# Minibinder variants against an RloB domain-containing protein

The target is an RloB domain-containing protein from Xanthomonadales.

Target sequence: MTPLLPTKTRTVKETLLIVCEGDAEIAFVRFVKRTYADALGRAVQEHNAKGKGGKHVLETGLRRAKNNRAYDKVVLLLDTDQDWNDELRPRTRKSRVGKHPISVIEADPCLESWLLQILGAETEGDTRHVKQKFQAHTGVEAHEPEWMERLLSRDVLDKARAQVSQLADLMNHMGIAKP

Starting binder: SEEMEEILEHFLEFLKEFDDKEEKEELIVEFVLIMTQRYDPGQGEELFQLIESLEKELGIEVKELFQ

Backbone model:
Amino acid sequence: MTPLLPTKTRTVKETLLIVCEGDAEIAFVRFVKRTYADALGRAVQEHNAKGKGGKHVLETGLRRAKNNRAYDKVVLLLDTDQDWNDELRPRTRKSRVGKHPISVIEADPCLESWLLQILGAETEGDTRHVKQKFQAHTGVEAHEPEWMERLLSRDVLDKARAQVSQLADLMNHMGIAKP
Amino acid sequence: SEEMEEILEHFLEFLKEFDDKEEKEELIVEFVLIMTQRYDPGQGEELFQLIESLEKELGIEVKELFQ
């Protein structure tokens, strides 16, 4: 049987599930997906866990991907300020979905802290203070996605990637090549 | 292909762990979306066959689950 020209070299992308704690995380992941649509190295599906803290995000990810071979990798995107602790971190390292262990991108105390870093603004304070700073800086809450189109771009994210490790981690998992 | 058939078989078995209709429908939509992204558009016939098999096994029309 003569080998045909390269149907075997067609790309089959690894598949990534990103389990997001809430509306702000899901909106940001969707913004990155559309901004880098031509450059995604993995097939990305996002899922909104709809709050309830970091343990719930982990359990949602496990439930959605366990014995489900559609996904090669699971990433959790969660805030550290609610129901996330040192007892849960080992569970992620011991859990595998597809070919990879579960990875976690922690936002300490919350997502707005590294969104402010992306925007070049101060990030000090607890959850309430950081969220207030974000609203003062952008005019809206983080889950309202209009600020992203106004204040973010591929160029902004490419630059911020070198400074904000959580953004770099997210983009690396999505298979977006460094500029 | 054998890979797609294995993935479908595992997904159908996975769905049996869920009882809630709305949750199952969400999982089916997610499965279709991720599988269409996983494979190169040039594999469209195989992907069509995968979706058709999914519809047959579940007794559904997948397009009805999309808004």
């Amino acid at each position: 049987m003569t080998p045909l020209l390269p149907t075997k070299t067609r790309t089959v992308k690894e598949t990534l599930l990103i389990v997001c704690e809430g509306d702000a995380e899901i909106a940001f992941v969707r913004f990155v997906k559309r901004t880098y649509a031509d450059a995604l190295g993995r097939a990305v599906q996002e899922h909104n866990a709809k709050g309830k803290g970091g343990k719930h995000v982990l359990e949602t990810g496990l439930r959605r991907a366990k014995n489900n071979r559609a996904y090669d990798k699971v990433v959790l995107l969660l805030d550290t300020d609610q129901d996330w602790n040192d007892e849960l971190r080992p569970r992620t390292r011991k859990s595998r979905v597809g070919k990879h262990p579960i990875s976690v991108i922690e936002a300490d105390p919350c997502l707005e802290s590294w969104l402010l870093q992306i925007l070049g603004a101060e990030t000090e304070g607890d959850t309430r203070h950081v969220k207030q700073k974000f609203q003062a800086h952008t005019g809206v809450e983080a889950h309202e996605p209009e600020w992203m189109e106004r204040l973010l771009s591929r160029d902004v994210l490419d630059k911020a990637r070198a400074q904000v490790s959580q953004l770099a981690d997210l983009m690396n998992h999505m298979g977006i090549a460094k500029p | 292909s054998e890979e797609m058939e294995e993935i479908l078989e595992h997904f159908l078995e996975f769905l049996k762990e869920f009882d809630d209709k709305e949750e199952k429908e969400e999982l089916i939509v997610e499965f279709v979306l991720i599988m269409t992204q996983r494979y190169d558009p040039g594999q469209g016939e195989e992907l069509f066959q995968l979706i058709e098999s999914l519809e047959k096994e579940l007794g559904i029309e997948v397009k009805e689950l999309f808004q």

All structures and outcomes here come from computational prediction and scoring, and none has been tested by experiment.

## The second helix and the first helix's contacts

The first variant puts isoleucine in place of Glu17, leucine in place of Ile34 and tyrosine in place of Arg38. Glu17 only grazes target Asn67, while Ile34 nestles among target Thr15, Ala43, Val44, Gln45 and Tyr71. Arg38 lies against target Val12 and Thr15, shares a backbone hydrogen bond with Lys13 and forms a salt bridge with Asp72. The variant ranks far lower than the start, and no reliable binding arrangement emerges. Losing the charge pair or reshaping the central packing could be responsible.

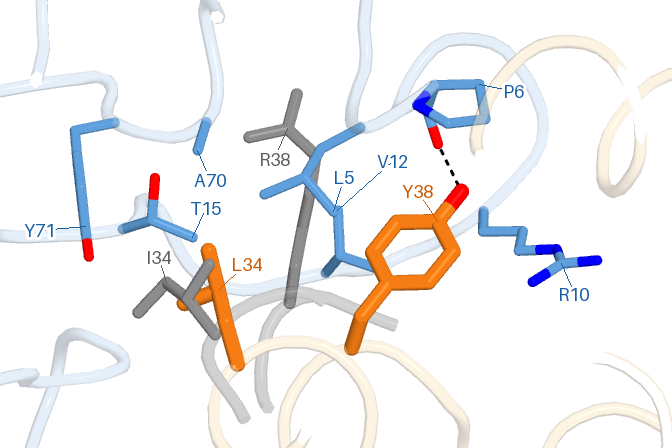
Tyrosine in place of Arg38 and leucine in place of Ile34 near target Val12, Thr15 and Tyr71, with old side chains gray, new ones orange and target residues blue. In every panel, a dashed line is a polar contact in that particular model; the text counts only contacts that most of the models share.

Next come histidine in place of Phe11, which brushes target Asn68, and lysine in place of Phe48, a third-helix residue with no lasting target contact. This pair ranks higher and becomes the running best. His11 hydrogen-bonds to target Asn68, and binder Glu46 gains a salt bridge with target Arg10. Lys48 stays clear of the target, and the two replacements cannot be credited separately.

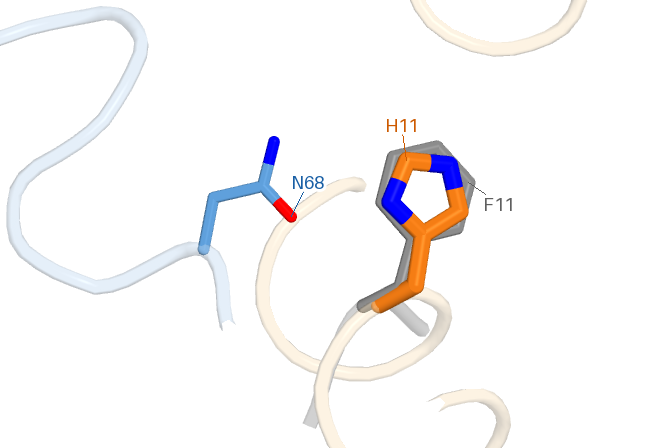
Histidine in place of Phe11, beside target Asn68.

Asparagine in place of His10 changes a first-helix residue that rests on target Arg69. By the score, the result is far inferior to the running best. Asn10 still touches Arg69 and bonds to target Asn67, but binder His11 and Phe14 both let go of target Asn68. The smaller side chain may change how the helix sits on this loop.

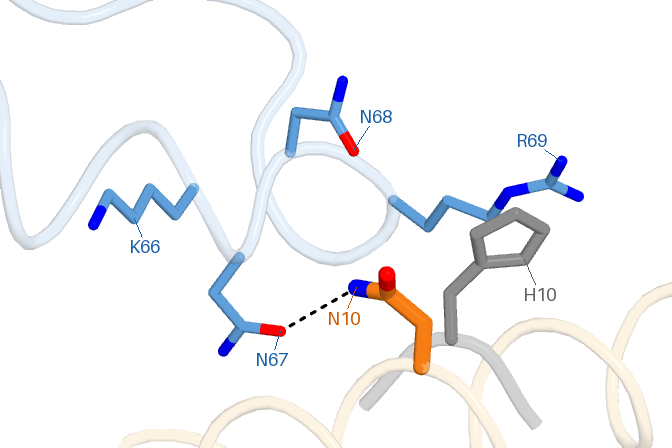
Asparagine in place of His10, with target residues Lys66 to Arg69.

## Around target Arg10 and the Lys66 to Ala70 loop

In the loop after the binder's second helix, tyrosine goes in place of Gln43, which leans on target Arg10. The variant ranks higher and is carried forward. Tyr43 covers both Arg10 and Val12 of the target, and binder Asp40 adds contacts with target Arg10 and Thr11. A broad aromatic ring probably suits this spot because it can lie against an arginine and a small hydrophobic side chain at once.

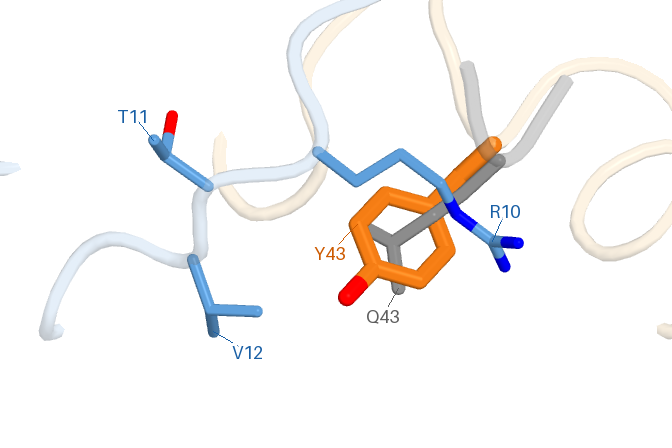
Tyrosine in place of Gln43, with target Arg10, Thr11 and Val12.

Lysine in place of Glu2, which has no regular target partner, is combined with asparagine in place of His10, the residue on target Arg69. The combination ranks far lower. Lys2 finds no partner either, and Asn10 keeps the Arg69 contact. Binder His11 and Phe14 again leave target Asn68, suggesting the same disturbance as before.

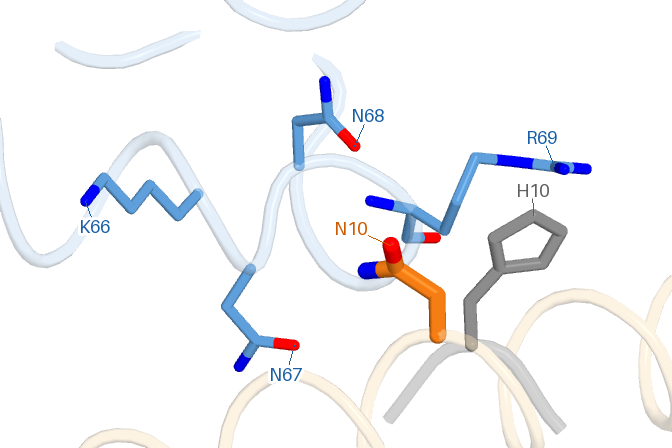
Asparagine in place of His10, near target Asn67, Asn68 and Arg69.

Phenylalanine in place of His11 restores the starting residue where histidine bonds to target Asn68. The ranking is essentially unchanged, and the running best keeps histidine. Phe11 makes no persistent target contact, so the hydrogen bond appears dispensable. The earlier gain may owe something to Lys48, though that is never tested alone.

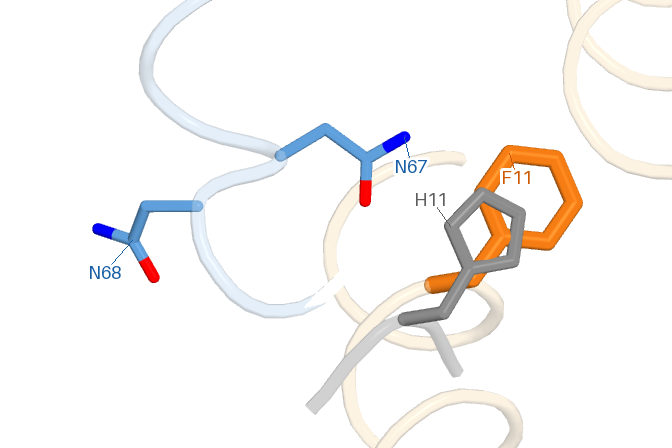
Phenylalanine in place of His11, beside target Asn67 and Asn68.

Asparagine in place of His10 is now tried alone in the Tyr43 background, where the histidine still lies on target Arg69. It is far inferior by the score. Asn10 bonds to target Arg69 and the backbone of Lys66, yet binder Phe14 loses its packing on target Arg64 and Asn68. The new hydrogen bonds apparently do not make up for the altered seating.

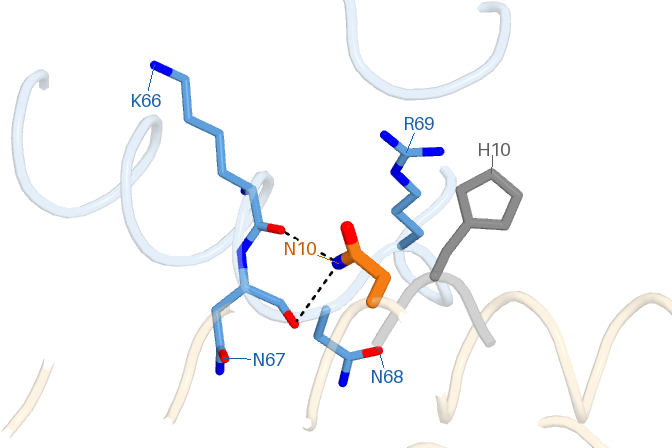
Asparagine in place of His10, alongside the target loop from Lys66 to Arg69.

## The surface around target Arg64

One variant combines tyrosine in place of Phe14, alanine in place of Glu30 and glycine in place of Asp40. Phe14 sits against target Arg64, Asn67 and Asn68. Glu30 touches target Gln45, hydrogen-bonds to His47 and Tyr71 and pairs with Arg64, while Asp40 engages target Arg10 and Thr11. The variant ranks about level with the running best and is not adopted. Tyr14 only skims target Lys66 and Asn67, Ala30 makes a backbone bond to target Gln45, and Gly40 hardly reaches target Thr11. The contacts do not explain why so much can be lost at so little cost.

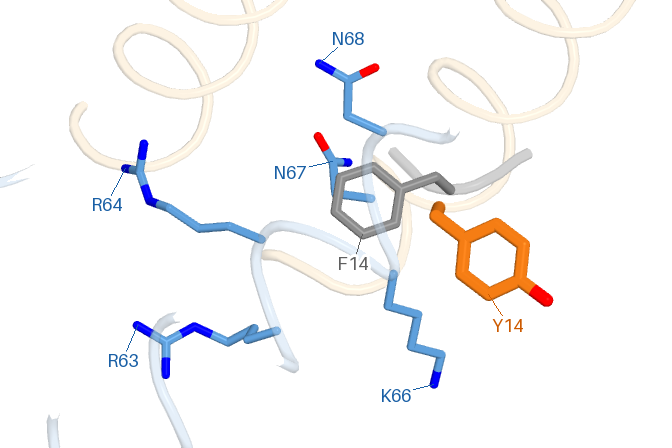
Tyrosine in place of Phe14, with target Arg63, Arg64 and Lys66 to Asn68.

Asparagine in place of Leu15 alters a first-helix residue that has no stable contact with the target. It ranks lower. Asn15 makes only a glancing contact with target Asn67, and neighboring Phe14 comes off target Arg64 and Asn68. Leucine may support the binder's own packing and so help position Phe14, a job that a polar side chain would do poorly.

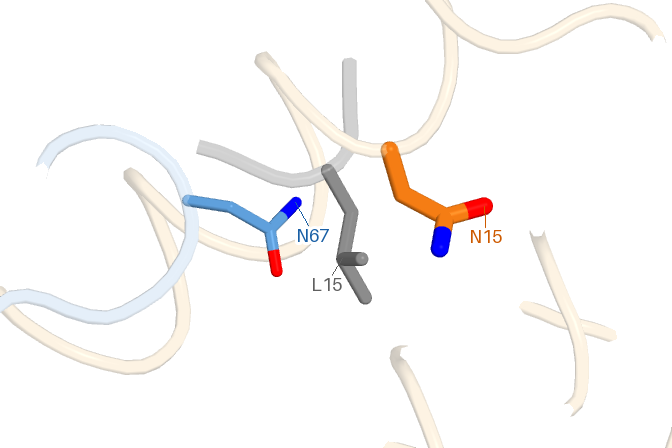
Asparagine in place of Leu15, near target Asn67.

Aspartate in place of Glu23 shortens the side chain paired with target Arg63. Alongside it, tyrosine in place of Glu30 changes the residue contacting target Gln45, His47, Arg64 and Tyr71. This variant ranks far lower, and its placement on the target is uncertain. Aspartate may fall short of Arg63, or tyrosine may crowd a site where alanine was tolerated.

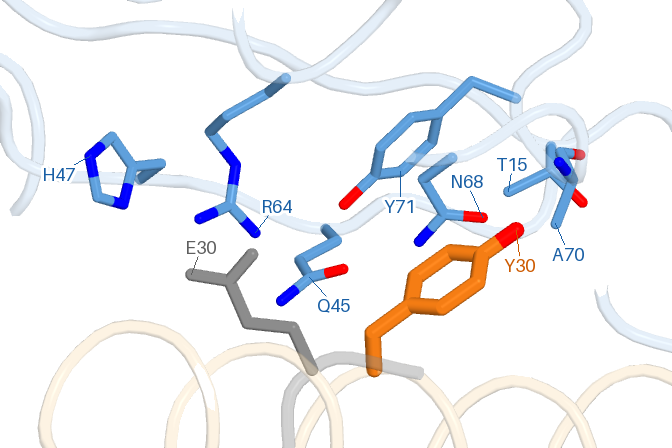
Tyrosine in place of Glu30, among target Gln45, His47, Arg64 and Tyr71.

## Target Arg69 and the central packing

Asparagine in place of His10, on target Arg69, now comes with methionine in place of Leu50 and aspartate in place of Glu61, two positions without consistent target contacts. The variant is superior by the score, and all three replacements enter the running best. Asn10 bonds to the backbone of target Asn67 and Arg69, binder Met35 gains packing on target Ala70, and binder Phe14 keeps Arg64 and Asn68. Since asparagine alone fares badly in the same background, the difference involves Met50, Asp61 or both. Neither touches the target, so they may act through the binder's fold, but the contacts do not show how.

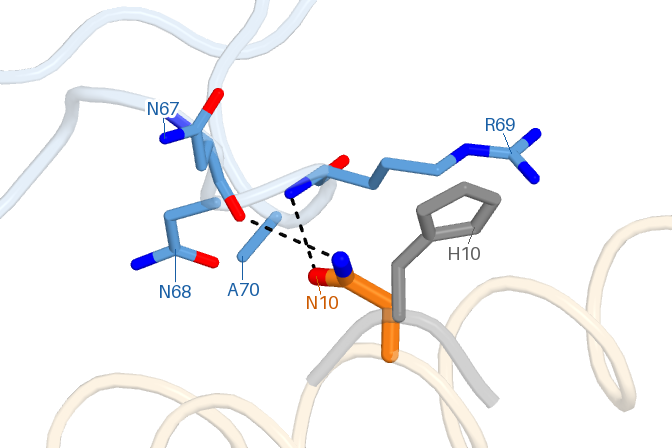
Asparagine in place of His10, with target residues Asn67 to Ala70.

The next variant has leucine in place of Phe14, serine in place of Ile34 and tryptophan in place of Glu46. The old residues provide, respectively, packing on target Arg64 and Asn68, the central contacts around target Thr15 and Tyr71, and the salt bridge to target Arg10. It ranks far lower and yields no trustworthy model of the complex. Small, polar serine would plausibly leave the central patch unfilled, although the other replacements may contribute.

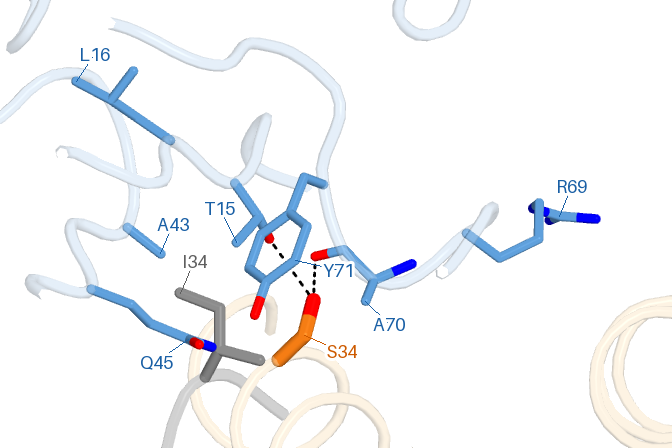
Serine in place of Ile34, near target Thr15, Ala43, Gln45 and Tyr71.

## Target Arg63, Asp72 and Arg10

Tryptophan in place of Glu3, tyrosine in place of Phe18 and glutamine in place of Glu46 are tested together. Glu3 lightly touches target Val12, Phe18 rests on target Arg63, and Glu46 pairs with target Arg10. By the score, the variant is far inferior. Trp3 has no settled contact, Tyr18 keeps its packing and adds a bond to the Arg63 backbone, and Gln46 scarcely meets Arg10. The lost salt bridge is a plausible cause, but it is not isolated.

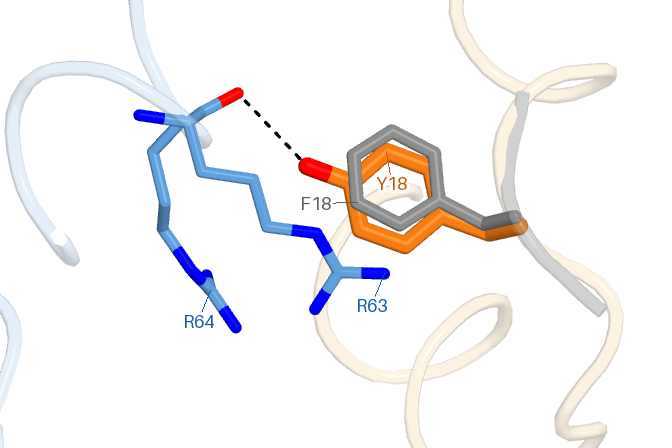
Tyrosine in place of Phe18, beside target Arg63 and Arg64.

Alanine in place of Glu23 removes the acid paired with target Arg63. This single replacement ranks far lower. Ala23 does not engage the target, binder Phe14 slides from target Arg64 and Asn68 to Lys66 and Asn67, and binder Asn10 loses its bond to the target Arg69 backbone. The salt bridge seems to anchor this edge and keep neighboring contacts aligned.

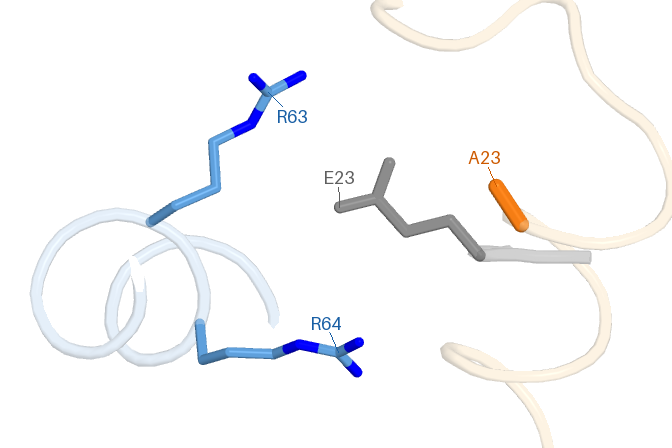
Alanine in place of Glu23, near target Arg63 and Arg64.

Glutamate in place of Arg38 reverses the charge opposite target Asp72, at a position that also contacts target Val12, Lys13 and Thr15. With it comes asparagine in place of Tyr43, whose ring covers target Arg10 and Val12. The pair ranks far lower, with no dependable docking predicted. Repulsion from Asp72 and the loss of aromatic surface are both likely contributors.

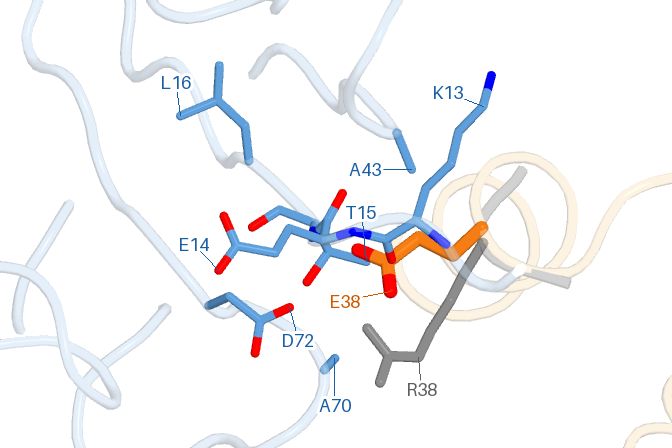
Glutamate in place of Arg38, laid onto the earlier design's pose near target Lys13, Thr15 and Asp72.

Glutamine in place of Met35, which lies on target Ala70, is paired with glutamate in place of Gly42, whose backbone bonds to target Arg10. The result is far inferior by the score. Gln35 only brushes target Arg69 and Ala70, Glu42 touches Arg10 without a salt bridge, and binder Asn10 loses its hold on target Asn67 and Arg69. A polar amide may suit Ala70 poorly, and the binder's loop may need glycine's flexibility.

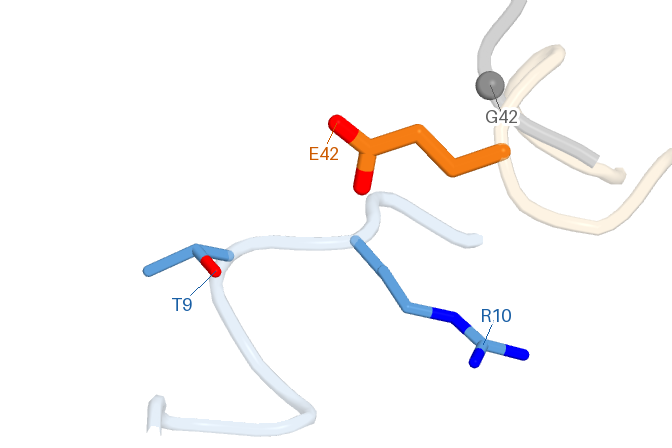
Glutamate in place of Gly42, with target Thr9 and Arg10.

Another variant places aspartate in place of Asn10, isoleucine in place of Gly42 and glutamine in place of Tyr43. Asn10 bonds to the backbone of target Asn67 and Arg69, Gly42 bonds to target Arg10, and Tyr43 spans target Arg10 and Val12. It ranks lower. Asp10 trades the backbone bonds for a salt bridge with Arg69, while Ile42 and Gln43 make only faint contact with Arg10. Giving up the tyrosine, which helped on its own, probably accounts for part of the decline.

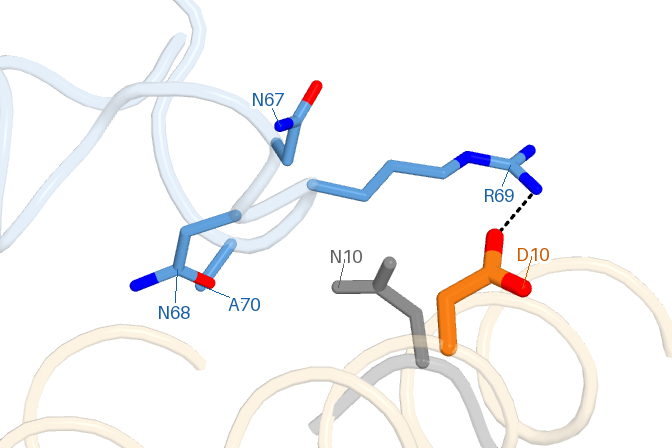
Aspartate in place of Asn10, with target residues Asn67 to Ala70.

Leucine in place of Phe18, methionine in place of Leu27 and glycine in place of Glu46 change residues that meet target Arg63, Arg64 and Arg10, respectively. The variant ranks far lower. Met27 spreads over target Arg63, Arg64 and Asn67, but Leu18 and Gly46 lose touch with the target. The binder shifts, and its Glu6 no longer pairs with target Arg69. Contacts lost at both ends may outweigh methionine's wider reach.

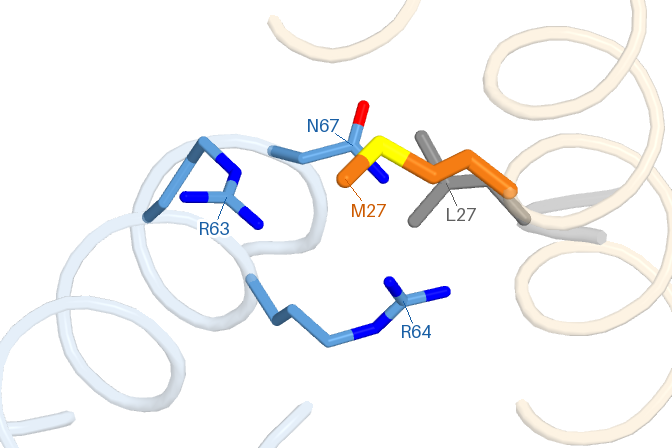
Methionine in place of Leu27, beside target Arg63, Arg64 and Asn67.

## What the predictions favor

The best design overall carries Asn10, His11, Tyr43, Lys48, Met50 and Asp61. It ranks far higher than the start, and its interface is predicted with confidence.

Best binder: SEEMEEILENHLEFLKEFDDKEEKEELIVEFVLIMTQRYDPGYGEELKQMIESLEKELGIDVKELFQ

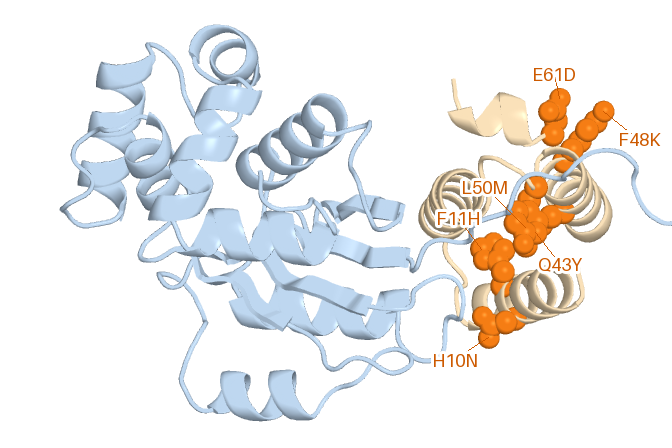
The whole final complex, with the target pale blue, the binder pale orange and side chains that differ from the start as orange spheres.

The predictions favor a hydrophobic center on the binder's second helix, with Ile34 against the target patch around Thr15 and Tyr71, and binder Phe31 and Met35 on target Ala70. Charged partners surround it: binder Glu23 for target Arg63, Arg38 for Asp72, Glu46 for Arg10, Glu26 for Arg64 and Glu6 for Arg69. Aromatic rings also suit the target's arginines, with binder Tyr43 over Arg10 and Val12, Phe18 on Arg63 and Phe14 on Arg64.

Single replacements give the firmest support to the binder's Glu23, Tyr43 and Leu15. The case for Ile34, Met35, Arg38, Gly42 and Glu46 rests on combined changes. Binder position 11 accepts histidine or phenylalanine, and Glu30 and Asp40 appear less essential than their contacts imply. Asn10 is favored only in the company of Met50 and Asp61.

The predictions argue against removing the acid at binder position 23, making position 15 polar, putting small polar residues in the central patch or setting an acid opposite target Asp72. An added hydrogen bond is a poor guide by itself, since several variants gain one and still rank lower.